Designing a minibinder for a Rhodobacterales excisionase family protein

The target is an excisionase family DNA binding protein from Rhodobacterales, or possibly one domain of it: MPSQINKTSNKPRTLLTVRQVAELDNCSEKTVRRAIAAGLLEALRVGPGGRLLRIDPAAHAAYRQAQNW

The starting binder is a helical miniprotein of 77 residues: SILERLKRLLRRVAERGKLEGYYEKLARKLEEYIRQGKDINPLREMYEEASRMVENGASANAIMTRVMNMLKEAMAQ

The two are predicted to dock like this:
């Protein structure tokens, strides 16, 4: 699925993975998971059993804004 | 008080959306604003806007972020 990377630029509502947020924020995935657990970053549980985490780009933007405070 | 009413509303919103950490940060900033002795009318506006957003089915993240931005503007004045 090589075109799937390019779809993120074409679809601003594409959900982010924990890894992708970590890359955007230049931090570890553990840091991202801690932020979710602390209620600082909204995440959706998707997939069978709700084991996958996805982050709406709008929620990530809000999280970054709140950190600057 | 309007501060306590706003905090109660935001806390309920945050609990629903699992954004308790965000609520705690916003609540501390609201208290800071009051300690500065500034006009309380912006808090009333925040309460009305948040209430409107709840009625319209807005997400917890959207509500919290809207109030945060309104507070940032009020603190900047």
């Amino acid at each position: 699925m090589p075109s799937q990377i390019n779809k993120t630029s074409n679809k601003p509502r594409t959900l982010l993975t924990v890894r992708q947020v970590a890359e955007l924020d230049n931090c570890s995935e553990k840091t991202v998971r801690r932020a979710i657990a602390a209620g600082l970053l909204e995440a959706l549980r998707v997939g069978p059993g709700g084991r996958l985490l996805r982050i709406d780009p709008a929620a990530h933007a809000a999280y970054r804004q709140a950190q600057n405070w | 008080s309007i501060l306590e009413r706003l905090k109660r509303l935001l806390r309920r919103v945050a609990e629903r959306g699992k954004l308790e950490g965000y609520y705690e940060k916003l609540a501390r900033k609201l208290e800071e604003y009051i300690r500065q002795g500034k006009d309380i009318n912006p808090l009333r506006e925040m309460y009305e806007e948040a209430s409107r957003m709840v009625e319209n089915g807005a997400s917890a993240n959207a509500i919290m972020t809207r109030v945060m931005n309104m507070l940032k503007e009020a603190m900047a004045q």

The site on the target includes A38, A59, A62, Q65 and A66 in helices, and G39, L40, L41, E42 and W69 in loops. The binder faces it with helix 2, the loop leading into that helix, and helix 4. Every structure and every verdict on binding here comes from computation, with no experiment behind it. Each trial alters the best design so far, called the parent.

1. Binder L19 rests against target E42, while binder L26 only grazes target W69. What does L19M/L26F do? It scores below the parent. M19 still meets E42, but F26 finds no lasting contact, and target A62 now touches binder Y22 instead of T65. The helices may have shifted a little, though we cannot tell which change is responsible.

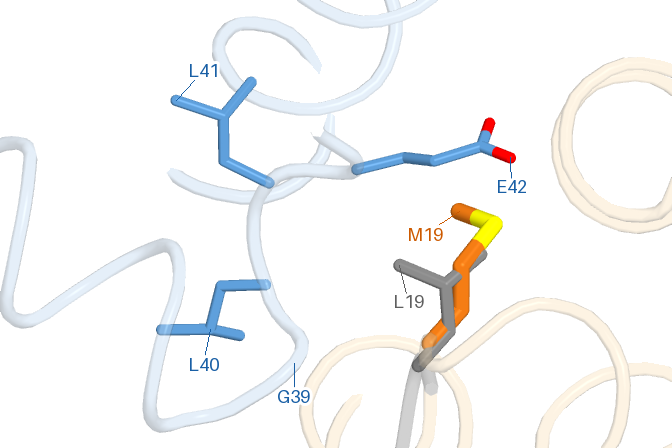
L19M beside target G39, L40, L41 and E42, with the old side chain in gray, the new one in orange and target residues in blue. Each close-up shows one of several predicted models, with close polar atoms joined by dashes; only those that persist from model to model count as bonds in the text.

2. On helix 4, binder T65 lies against target A62. What if T65V trades its hydroxyl for a methyl? Predicted affinity is higher, and this becomes the parent. V65 keeps the contact, binder Y22 now packs against A62 and hydrogen-bonds to its backbone, and binder N61 gains a hydrogen bond to target E42. A fully nonpolar side chain of similar shape probably suits the alanine's methyl group better.

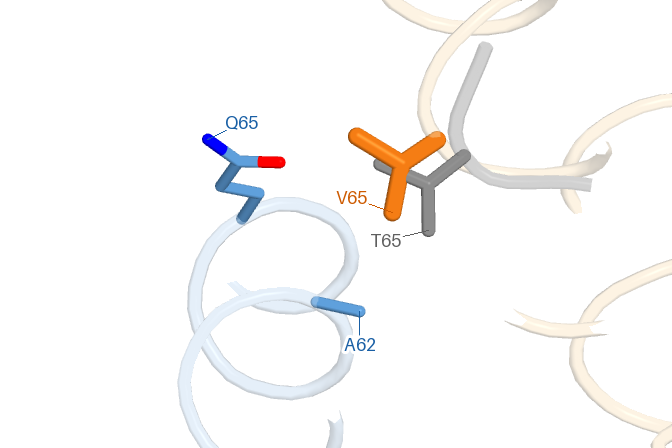
T65V with target A62 and Q65.

3. Binder Y22, on helix 2, now touches target A62 and A66 and hydrogen-bonds to the backbones of G39 and A62. How does Y22M fare? It scores about level with the parent, so tyrosine stays. M22 keeps the backbone bond to G39 and the packing on A62 but gives up the rest, and binder K25 loses its bond to A66. The ring and its hydroxyl appear replaceable.

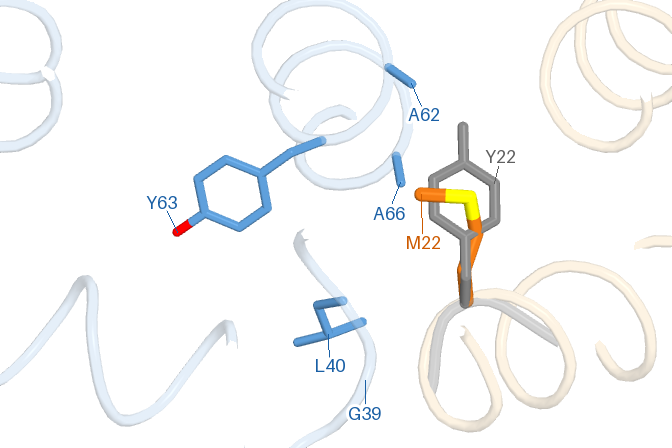
Y22M among target G39, L40, A62, Y63 and A66.

4. Back in the binder's loop, L19 leans on target E42. What would you expect from L19H? The design comes out far behind in the prediction, and it cannot be placed on the target with confidence. Histidine can pair with glutamate in principle, but this position may need leucine's nonpolar packing more.

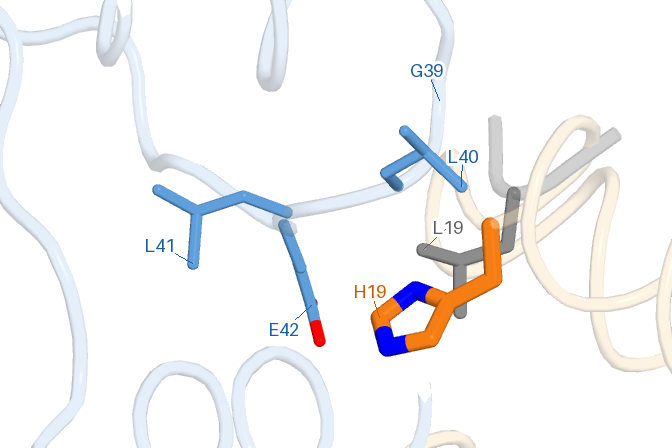
L19H near target G39, L40, L41 and E42.

5. Binder E15, on helix 1, has no lasting contact with the target. Does reversing its charge with E15R matter? Predicted affinity is about the same, and the parent is kept. R15 finds no steady partner either, which probably explains the indifference.

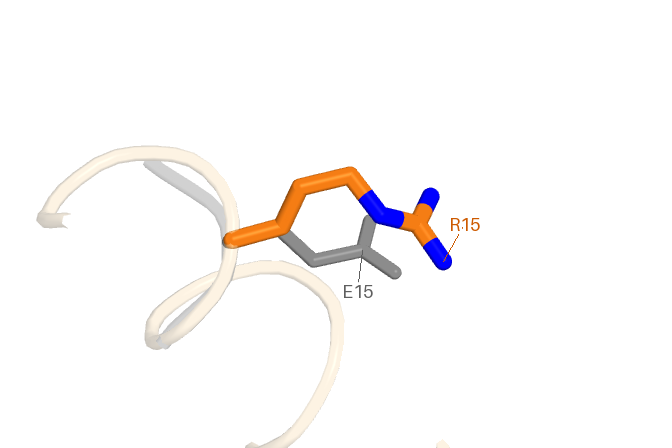
E15R, with no target residue near enough to draw.

6. Binder E20, at the start of helix 2, just brushes target A38 and G39. What happens when E20G removes its side chain? The two designs are roughly tied in the prediction, and E20 stays. G20 brushes the same residues, and binder K25 picks up a contact with target W69. The glutamate seems to add little to the interface.

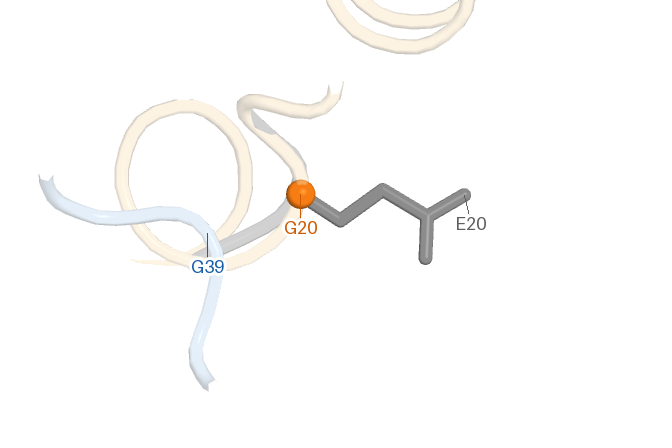
E20G next to target G39.

7. On helix 4, binder L71 presses against target W69. How does an aromatic ring do there, in L71F? It scores far below the parent. F71 still touches the tryptophan, and binder N69 even gains a hydrogen bond to target Q65, so the contacts do not explain the drop. Perhaps the rigid ring fits poorly among its neighbors.

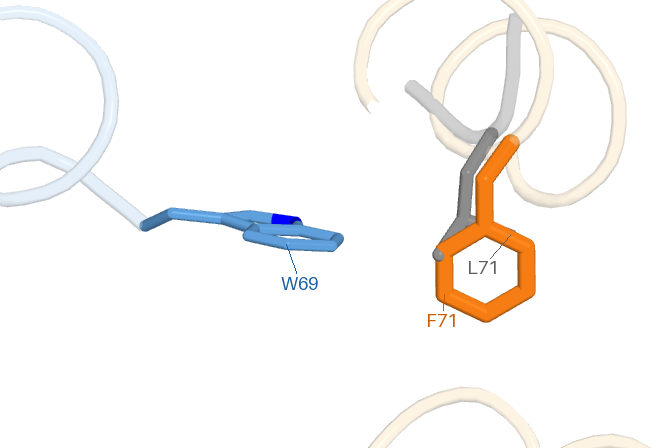
L71F beside target W69.

8. Binder K25, on helix 2, lies against target L40 and A66 and hydrogen-bonds to the A66 backbone. Where does K25I land? It comes out ahead in the prediction and is carried forward. I25 keeps only the contact with L40. A branched hydrocarbon likely matches that leucine better, and it avoids the cost of partly burying a charge, which can outweigh a hydrogen bond.

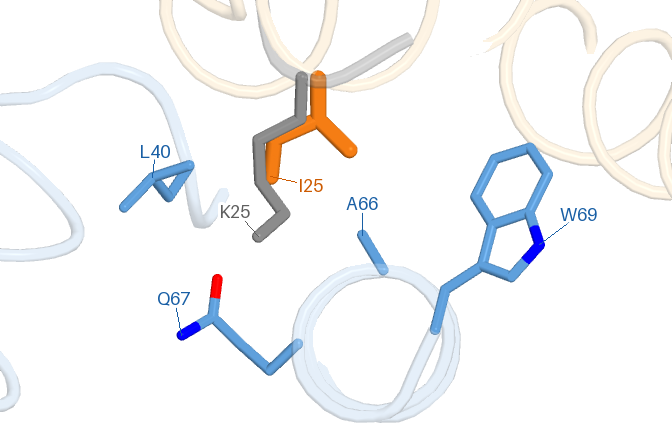
K25I with target L40, A66, Q67 and W69.

9. From helix 4, binder M68 reaches across target Q65, A66 and W69. What does M68Y bring? Predicted affinity is far lower, and no reliable arrangement of the complex emerges. Methionine can bend to follow an uneven surface, whereas tyrosine's broad, stiff ring may be unable to fit the same space.

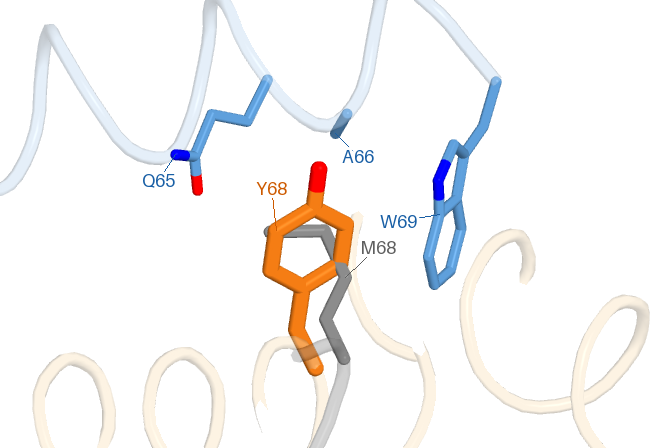
M68Y facing target Q65, A66 and W69.

10. Binder N61, also on helix 4, touches target E42 and A59, while M68 covers target Q65, A66 and W69. What about N61S/M68Y? The pair scores below the parent, though less severely than M68Y alone. S61 keeps A59 and hydrogen-bonds to E42 through both backbone and side chain, while Y68 misses A66. Binder L19 adds contacts with target L40 and L41, and binder Y22 loses its bond to target A62. Serine may help the binder settle in a way that partly accommodates the tyrosine.

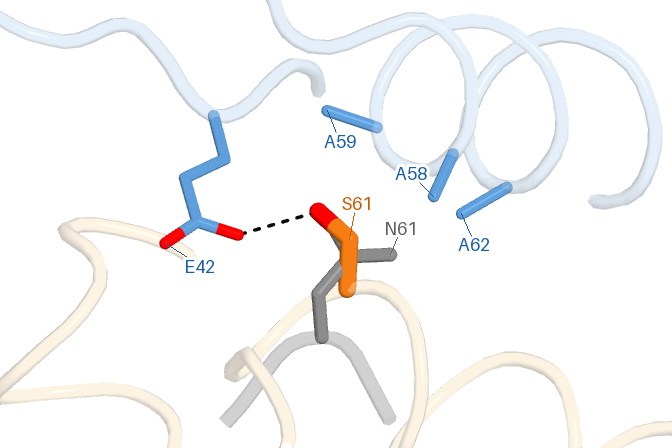
N61S with target E42, A58, A59 and A62.

11. In the current parent, L26 on helix 2 sits against target W69. Does shortening it with L26V make a difference? The prediction hardly moves, and the change is not kept. V26 only skims the tryptophan, suggesting that leucine's contact there is worth little.

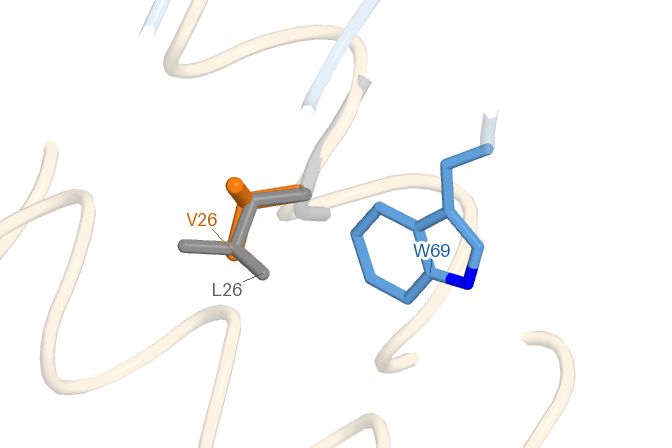
L26V near target W69.

12. Binder G21, early in helix 2, makes backbone-to-backbone hydrogen bonds with target A38 and G39. What if G21I gives it a side chain? The design falls far behind in the prediction, with no dependable placement on the target. Glycine lets two backbones approach closely, and a bulky isoleucine probably holds them too far apart to bond.

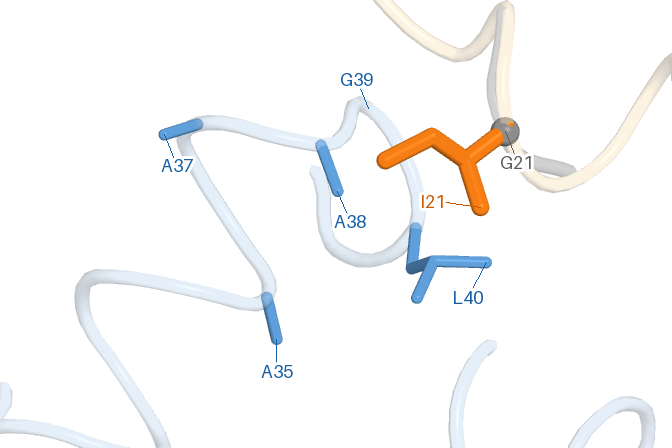
G21I, laid onto the parent's pose, with target A35, A37, A38, G39 and L40.

13. Binder I25 contacts target L40, and binder M68 spans target Q65, A66 and W69. How does I25L/M68Y compare? It scores far below the parent. L25 reaches both L40 and W69, and Y68 hydrogen-bonds to W69 but leaves A66. Binder K72 also loses W69, and binder Y22 its bond to target A62. Tyrosine is the likelier cause, given trial 9, although the effect of I25L is not separated.

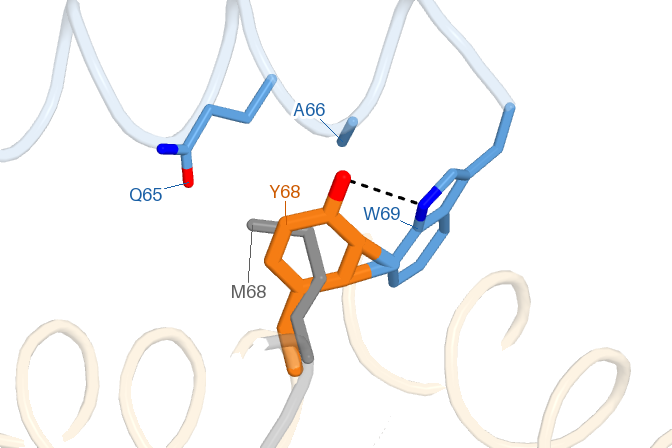
M68Y alongside target Q65, A66 and W69.

14. Farther along helix 2, binder K29 lies against target W69. What comes of K29Y? Predicted affinity is much lower. Y29 still meets the tryptophan, which gains a contact with binder M75 and loses one with binder L26. That exchange hardly accounts for so large a drop, but a ring may crowd a space that flexible lysine can adapt to.

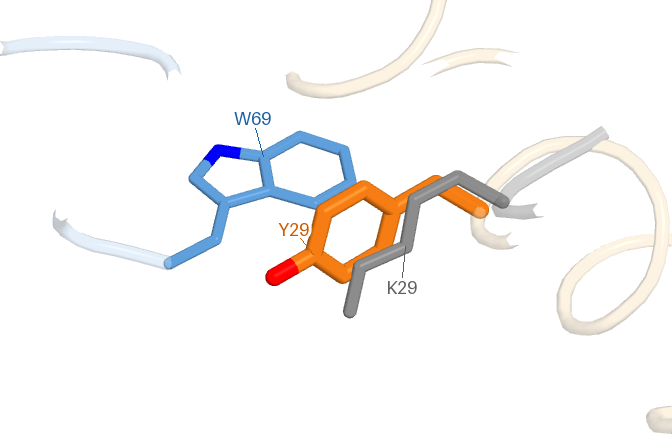
K29Y beside target W69.

15. Binder G21 bonds to the backbone of target A38 and G39, and binder M75, near the end of helix 4, lightly touches target W69. What do you predict for G21I/M75S? It scores far below the parent, and how the chains meet is left uncertain. G21I did the same alone, so obstruction at the backbone contact is probably explanation enough, and we learn little about M75S.

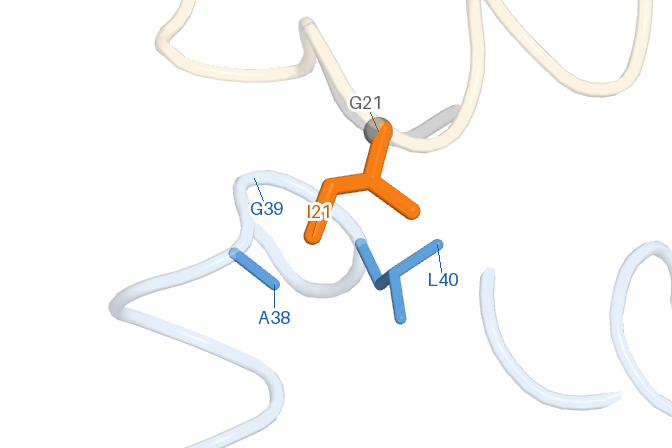
G21I, overlaid on the parent's pose, with target A38, G39 and L40.

16. Binder G17, in the loop, is at the edge of contact with target E42, and binder L26 rests on target W69. How does G17P/L26H turn out? It scores above the parent and replaces it. P17 packs against E42, and H26 against W69. Binder L19, I25 and N61 also gain contacts with target L41, W69 and A62, respectively. Proline may steady the loop, and histidine's small ring may suit the tryptophan, but neither change can be credited alone.

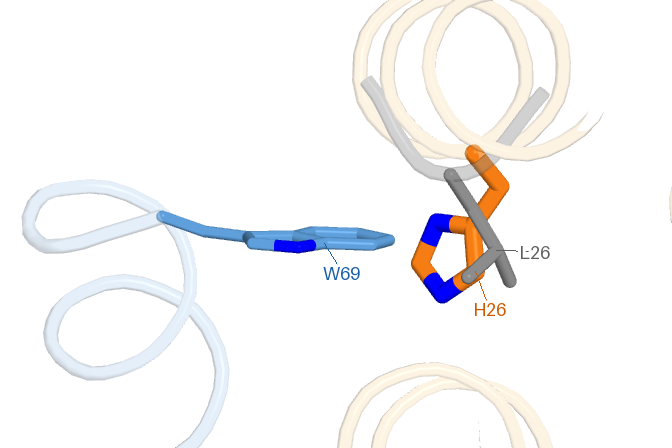
L26H next to target W69.

17. In this new parent, M68 still lies across target Q65, A66 and W69. What does M68Y do in these surroundings? It comes out far behind in the prediction. Y68 touches Q65 and W69 and hydrogen-bonds to the latter, but again misses A66. Binder I25 loses target L40, and binder K72 loses W69. The added bond apparently cannot repay the disturbed packing.

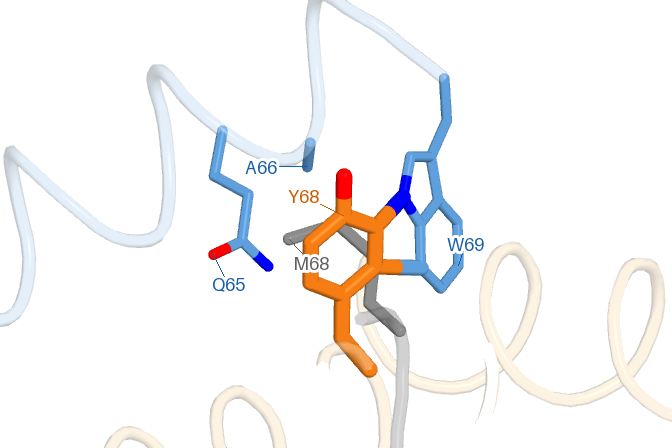
M68Y with target Q65, A66 and W69.

18. Binder R16, in the loop, has no regular partner on the target, while binder H26 contacts target W69. What follows from R16E/H26L? Predicted affinity is far lower, and no trustworthy complex is found. Earlier parents managed with L26, so the charge reversal may be unsettling the loop or repelling target E42. Losing histidine could also contribute, and this pair cannot separate the two.

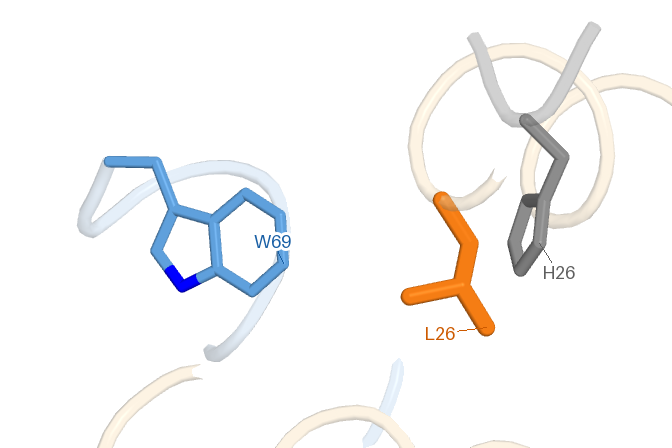
H26L near target W69.

19. Binder N61 hydrogen-bonds to target E42 and touches target A59 and A62. How does N61S do on its own? It scores below the parent, so asparagine stays. S61 bonds to E42 through backbone and side chain and keeps A59, but no longer reaches A62. The lost packing may be the cost, and the relief seen in trial 10 seems to depend on having Y68 present.

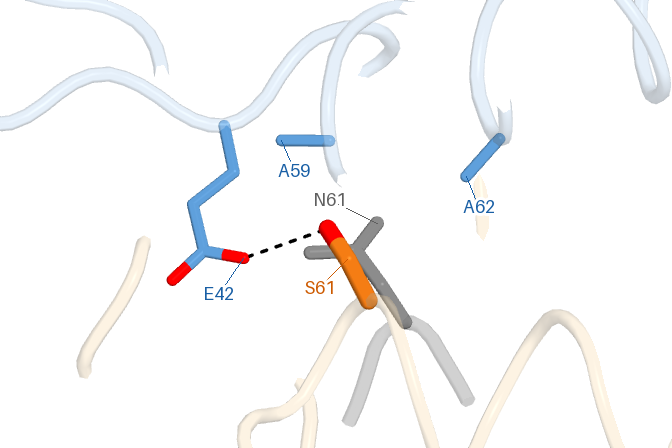
N61S beside target E42, A59 and A62.

The best design is the one from trial 16, which carries G17P/K25I/L26H/T65V: SILERLKRLLRRVAERPKLEGYYEIHARKLEEYIRQGKDINPLREMYEEASRMVENGASANAIMVRVMNMLKEAMAQ

It scores far above the starting binder, and its interface is predicted with confidence.

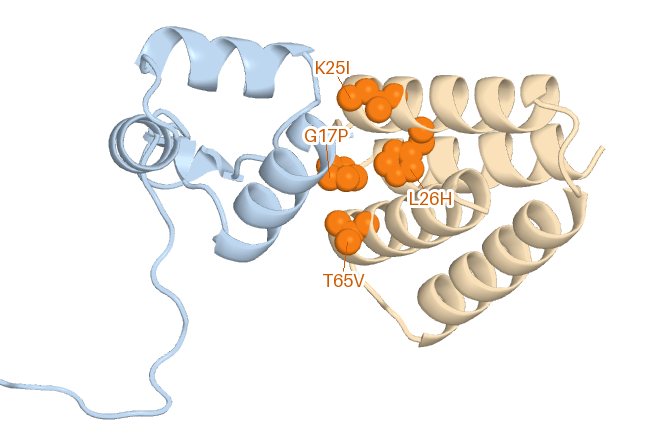
The whole final complex, with the target in pale blue, the binder in pale orange and the side chains that differ from the start as orange spheres.

So what does this target want from a binder? The predictions favor a close backbone approach to target A38 and G39, made by binder positions 21 and 22. Glycine suits position 21, while position 22 accepts tyrosine or methionine against target A62. They also favor aliphatic side chains on the target's nonpolar patches: valine at 65 for A62, isoleucine at 25 for L40, and flexible methionine at 68 across Q65, A66 and W69.

Around target E42, the preferred binder residues are leucine at 19 for packing and asparagine at 61, which combines a hydrogen bond with reach to the nearby alanines. Proline at 17, also against E42, and histidine at 26, against W69, are favored as a pair. Binder K29, L71 and K72 complete the surroundings of that tryptophan.

The predictions argue against large aromatic rings at binder positions 29, 68 and 71, a bulky side chain at 21, histidine at 19, and the R16E/H26L combination. On this surface they appear to reward a close fit more consistently than an extra hydrogen bond.